# Shaping a minibinder against ClpS

The starting design is a 68-residue, four-helix minibinder that rests mainly its first and third helices against a helical face of the bacterial ATP-dependent Clp protease adaptor protein ClpS. All structures and binding effects here are computed, and none is measured.

Target sequence: MSTREKTSEDLLVDEKLVSQKEIVLYNDDVNTFDHVIETLIYACEHTPEQAEQCSLIVHYNGKCTVKTGPYNDLKPRCTMLLDAGLNAEII

Starting design: SVLELIQQAPAIGNDPEAAARLVEKYVGEMKDPEFVEGMIRLLARASRSHPKARARLRERIEEIKAAQ

Folding the sequences together gives this model.
Amino acid sequence: MSTREKTSEDLLVDEKLVSQKEIVLYNDDVNTFDHVIETLIYACEHTPEQAEQCSLIVHYNGKCTVKTGPYNDLKPRCTMLLDAGLNAEII
Amino acid sequence: SVLELIQQAPAIGNDPEAAARLVEKYVGEMKDPEFVEGMIRLLARASRSHPKARARLRERIEEIKAAQ
């Protein structure tokens, strides 16, 4: 009865067949850190800590991947970021 | 780099001397006072007291303003 277990490698193979998309957030000079953080929490389901880290990475490094997953999941999230006035895309 | 500090902030919450050393190592690369304020907030979210790290970051804010 214990032959039903999947290994972590089997799960990783399944994920390779599903999705390879990312939302990338780009730096801008218009939006405040607080606005970016609040938007990331709602649109990408970040914890406040994740959102703070990403906002700093975006500012320092120019961009940050904020979510990964299948396009159908990312599209509405990316739309939320764009509607909030942020500069984001799916790649 | 400063990126290293951003990523390590949660892990250094229990070691205020390590936080102070990392801030001192990279603080000179921070040129924007709003960014430095963000670093202060990130350390505060990682919790507990980082008095030396916070003091150095606030000093950096004043240095940036004086150079403007």

On binder helix 1, Val2, Leu3 and Ile6 cover a largely hydrophobic patch formed by the target's Leu56, Ile57 and Tyr60. Glu29, on helix 2, hydrogen-bonds to that tyrosine. From helix 3, Phe35 and Leu42 meet target Leu56, while Arg41 and Arg45 form salt bridges with target Glu52.

## The two contact helices

Q: What does Leu3Tyr + Ile6Ala + Arg45Pro do to the starting design?

A: It is predicted to impair binding. The mutant has no reliable placement on the target. Originally, Leu3 and Ile6 cover the hydrophobic patch and Arg45 pairs with target Glu52. Alanine offers less surface, and proline removes a charge and may bend helix 3, but no single change can be blamed.

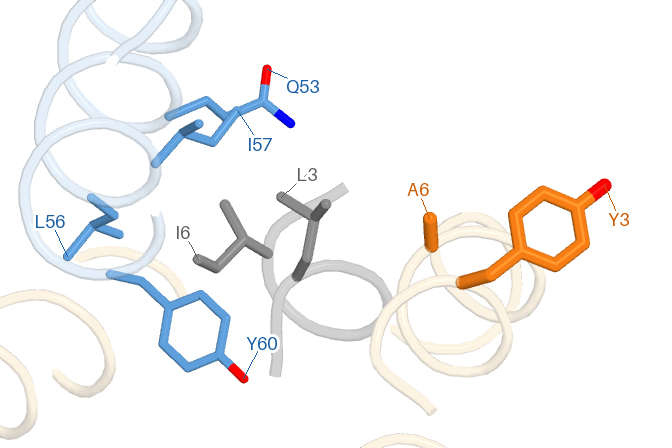
Ile6Ala and Leu3Tyr on the earlier pose, with old side chains gray, new ones orange, and target Gln53, Leu56, Ile57 and Tyr60 blue. Each close-up shows one of several predicted models, with close polar atoms joined by dashes; the text goes by what most predictions agree on, which may be fewer bonds.

Q: How does Glu37Arg + Gly38Ile + Met39Leu, all on helix 3, fare?

A: This mutant is predicted to improve binding greatly and becomes the working design. Where Gly38 only grazes the target, Ile38 nestles against its Phe33, Ile37, Glu52 and Leu56. Leu39 meets target Leu56 more fully than methionine does. Binder Glu37 has no steady partner, but Arg37 forms a salt bridge with target Asp34, as Arg41 now does too. A filled hydrophobic gap and better charge pairing probably help, though their shares are unknown.

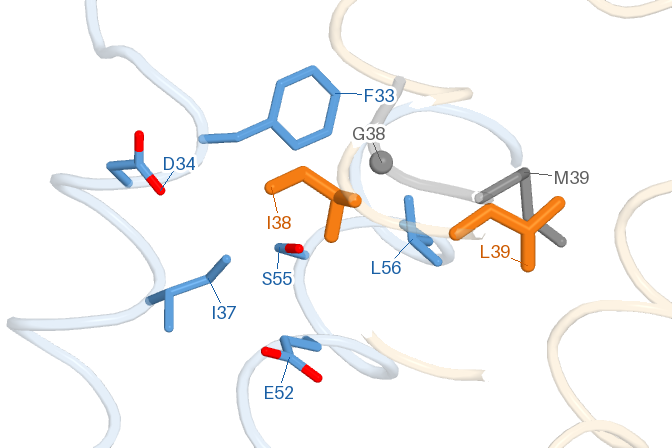
Gly38Ile and Met39Leu with target Phe33, Asp34, Ile37, Glu52, Ser55 and Leu56.

## The rim and the scaffold behind it

Q: What follows from Ala19Ile, on helix 2?

A: It is predicted to impair binding severely. Neither residue keeps contact with the target. Binder Ile6 loses touch with target Tyr60, which hardly explains so large an effect; the bulkier side chain may disturb the binder's own packing.

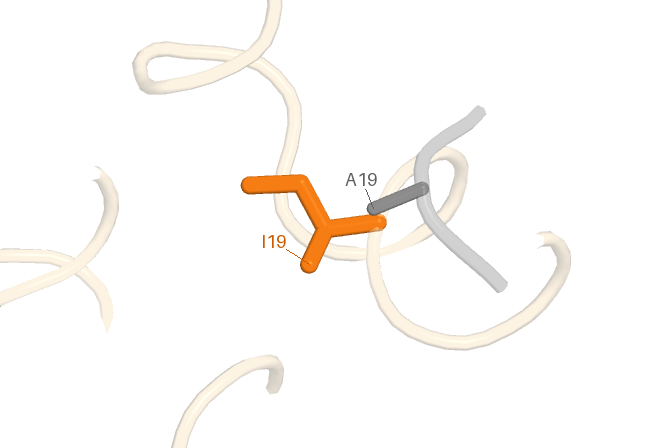
Ala19Ile, with no target residue near enough to draw.

Q: And Asp32Leu, in the loop before helix 3?

A: Binding is predicted to be much impaired. Asp32 only brushes target Phe33 and His59, yet with leucine no dependable bound arrangement emerges. The aspartate may help shape the loop.

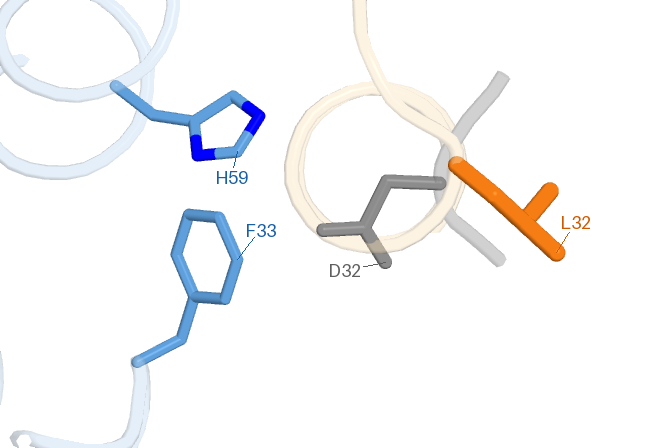
Asp32Leu on the earlier pose, beside target Phe33 and His59.

Q: What about Ala46Ile + Arg48Lys + Ser49Asp, where helix 3 runs into the next loop?

A: Together they are predicted to impair binding sharply. None of the original residues holds a steady target contact, and the mutant's position is uncertain, so the contacts offer no explanation.

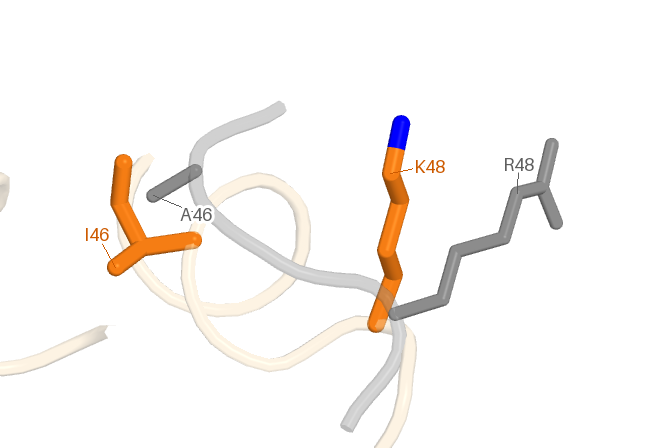
Ala46Ile and Arg48Lys on the earlier pose, with no target residue in range.

## Helix 3 and its flanking loops

Q: How does the working design respond to Arg41Met?

A: The change is predicted to impair binding greatly. Arg41 bridges two target acids, Asp34 and Glu52, whereas methionine finds no lasting partner and the binder shifts. The positive charge appears to anchor helix 3.

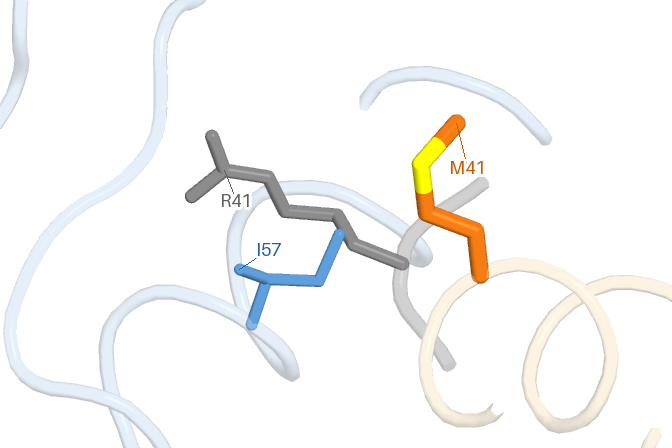
Arg41Met with target Ile57, the old binder overlaid on the new pose.

Q: What happens with Val2Trp + Asp32His + Arg45Lys?

A: A large impairment of binding is predicted. In the working design, Val2 leans on target Tyr60, Asp32 skims Phe33 and His59, and Arg45 lies along Pro48 and Glu49 while pairing with Glu52. The mutant cannot be placed reliably, so its contacts and the role of each change stay unknown.

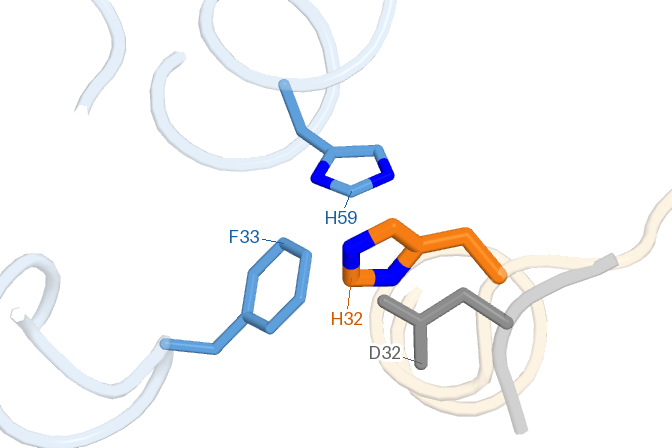
Asp32His on the earlier pose, near target Phe33 and His59.

Q: What does reversing a charge with Asp32Lys do?

A: It is predicted to impair binding strongly. The light touch on target Phe33 and His59 gives way to a poorly defined complex. Aspartate often caps the start of a helix, a job lysine would do badly, though that role is only an inference here.

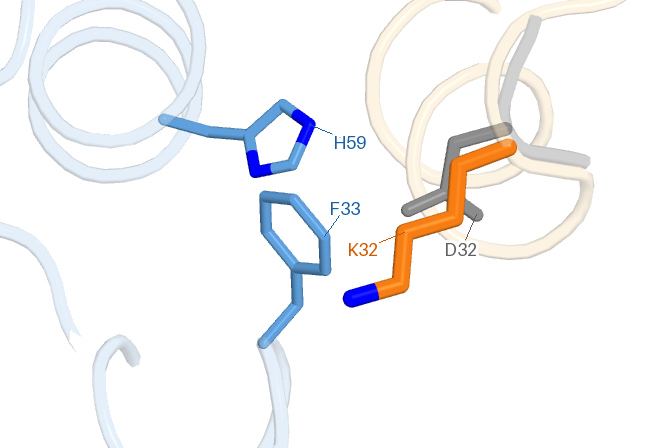
Asp32Lys with target Phe33 and His59.

Q: How do the aromatic side chains of Ile38Trp + Arg41Tyr + Arg45Trp fare?

A: They are predicted to impair binding heavily, and no trustworthy placement results. The changes remove both arginines that pair with target Glu52 and put a large ring where Ile38 fits among target Phe33, Ile37, Glu52 and Leu56. Lost charge and crowding are both plausible causes.

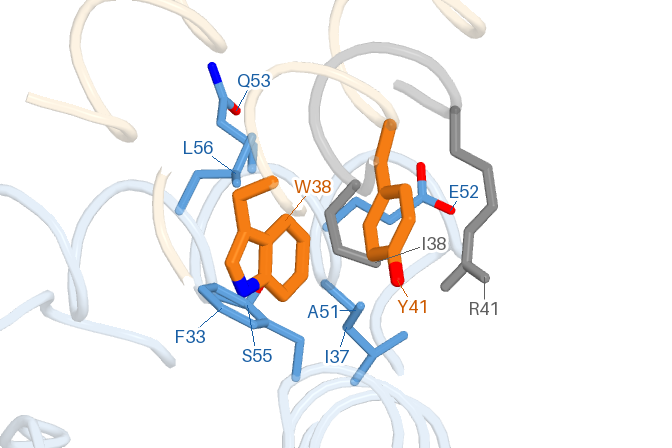
Ile38Trp and Arg41Tyr on the earlier pose, with target Phe33, Ile37, Ala51, Glu52, Gln53, Ser55 and Leu56.

Q: What comes of a small polar residue in the loop, Asp32Ser?

A: Serine is predicted to impair binding severely, again leaving the binder's position unresolved. Leucine, lysine and serine differ widely yet fare alike, which suggests that aspartate's short, negatively charged side chain matters beyond its faint target contacts.

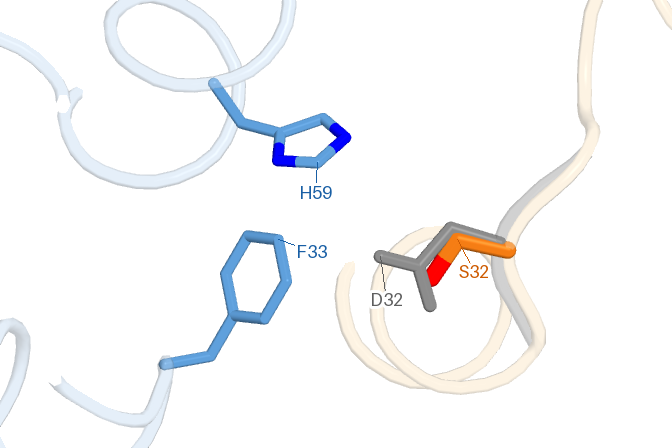
Asp32Ser on the earlier pose, next to target Phe33 and His59.

Q: What is the effect of His50Phe, in the loop after helix 3?

A: It is predicted to improve binding greatly, and it joins Arg37, Ile38 and Leu39 in the working design. Neither ring makes steady contact with the target, so the interface does not explain the gain. Phenylalanine might steady the binder's own fold.

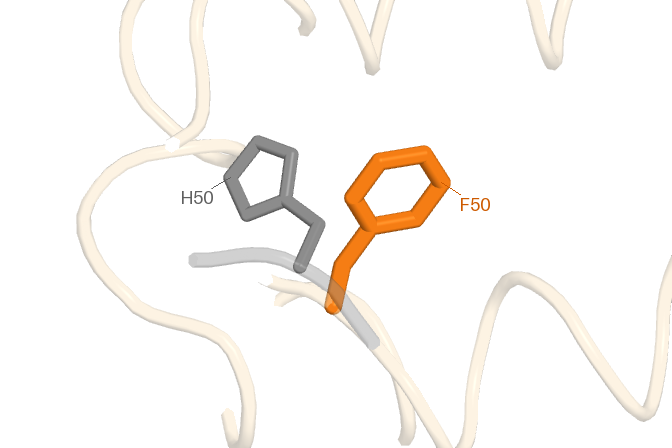
His50Phe, with no target residue close enough to show.

## The hydrophobic patch

Q: Where does Ile38Ala + Leu39Met + Lys65Arg lead?

A: The combination is predicted to impair binding greatly. Ala38 still reaches target Phe33 and Leu56 but loses Ile37 and Glu52, and Met39 only skims Leu56. Binder position 65, on helix 4, has no steady partner either way. Thinner packing at 38 and 39 is the likeliest cause, though neither change is isolated.

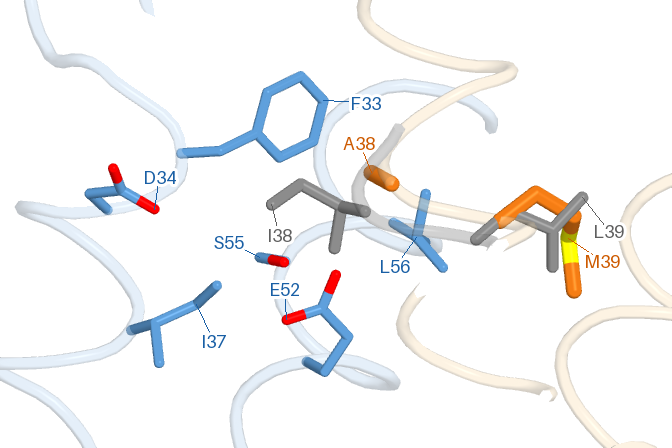
Ile38Ala and Leu39Met with target Phe33, Asp34, Ile37, Glu52, Ser55 and Leu56.

Q: What does Phe35Leu do, early in helix 3?

A: Binding is predicted to be sharply impaired. Leucine keeps the same target neighbours, Phe33, Leu56 and His59. However, binder Glu29 loses its hydrogen bond to target Tyr60, and Asp32, which now rests on target His59 in the working design, loses that contact. The ring may hold this region in register.

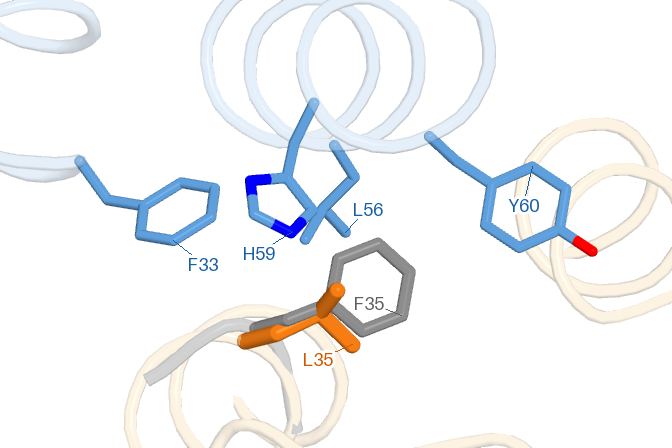
Phe35Leu with target Phe33, Leu56, His59 and Tyr60.

Q: And Phe35Ile?

A: This too is predicted to impair binding greatly. Ile35 trades target Leu56 for Tyr60, and the same Glu29 and Asp32 contacts vanish. Binder Ile6 also leaves target Ile57, while binder Glu34 comes close to the like-charged target Asp34. Hydrophobicity alone seems unable to replace the ring.

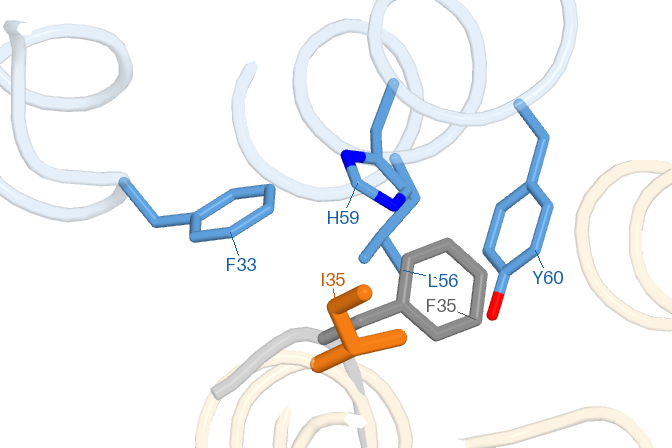
Phe35Ile with target Phe33, Leu56, His59 and Tyr60.

Q: How does helix 1 take Ile6Lys?

A: Lysine is predicted to impair binding severely. Ile6 lies against target Gln53, Leu56 and Ile57, with a backbone hydrogen bond to Gln53, whereas the mutant has no well-defined seat. Burying a charge on this greasy surface is probably costly.

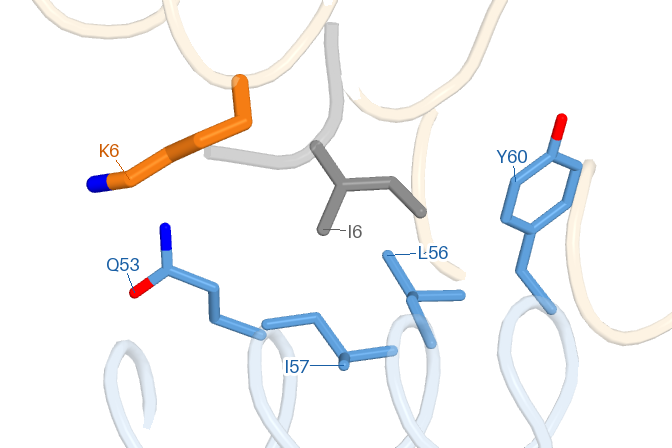
Ile6Lys on the earlier pose, with target Gln53, Leu56, Ile57 and Tyr60.

Q: What happens with Ile38Met?

A: It is predicted to impair binding. Methionine meets the same target residues, Phe33, Ile37, Glu52 and Leu56, and binder Leu42 even gains contact with Leu56. The contacts do not account for the loss; perhaps the stiffer, branched isoleucine costs less to hold in place.

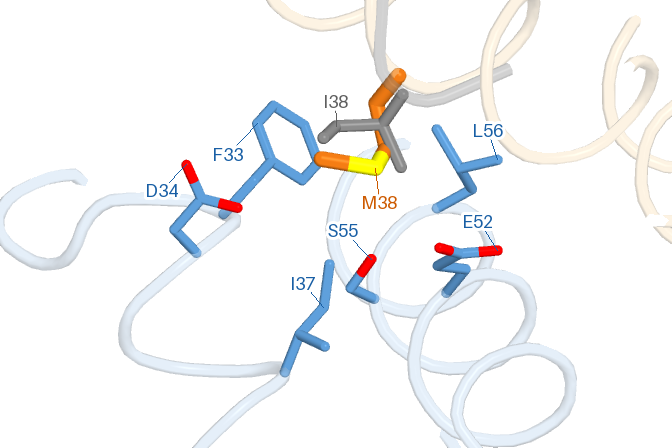
Ile38Met with target Phe33, Asp34, Ile37, Glu52, Ser55 and Leu56.

Q: What does Leu3Met do on helix 1?

A: Predicted binding is essentially unchanged, and Leu3 stays. Methionine keeps the contacts with target Ile57 and Tyr60 and also reaches Asn61, with no evident benefit.

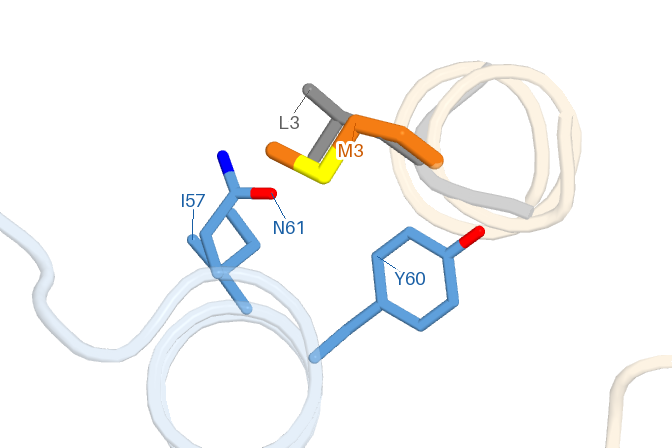
Leu3Met with target Ile57, Tyr60 and Asn61.

## The whole interface

The best design carries Glu37Arg + Gly38Ile + Met39Leu + His50Phe. These changes are predicted to improve binding greatly over the start, and the interface is modelled with confidence.

Final design: SVLELIQQAPAIGNDPEAAARLVEKYVGEMKDPEFVRILIRLLARASRSFPKARARLRERIEEIKAAQ

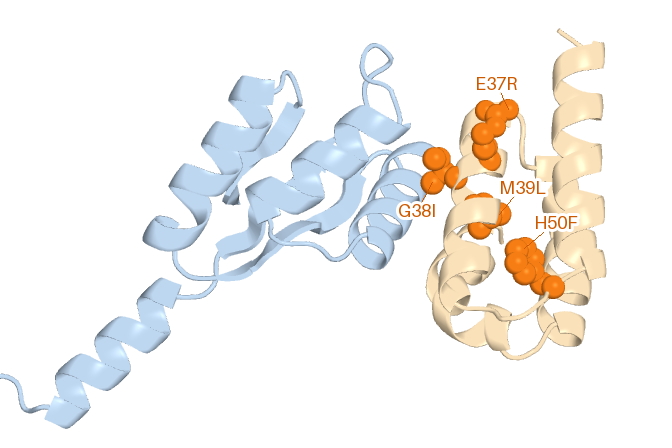
The final complex, with the target pale blue, the binder pale orange and the changed side chains as orange spheres.

The predictions favor a hydrophobic centre over the target's Phe33, Ile37, Leu56, Ile57 and Tyr60. On the binder, that means an aromatic ring at 35, isoleucine at 6 and 38, Val2 and Leu39 alongside, and leucine or methionine at 3. Around this centre, they favor Arg41 and Arg45 facing the target's acidic Asp34 and Glu52, and Glu29 hydrogen-bonded to target Tyr60.

They also favor binder Ala19, Asp32 and Phe50, despite little or no target contact. They argue against a positive charge at 6, an aliphatic replacement at 35, a more flexible side chain at 38 and loss of the charge at 41.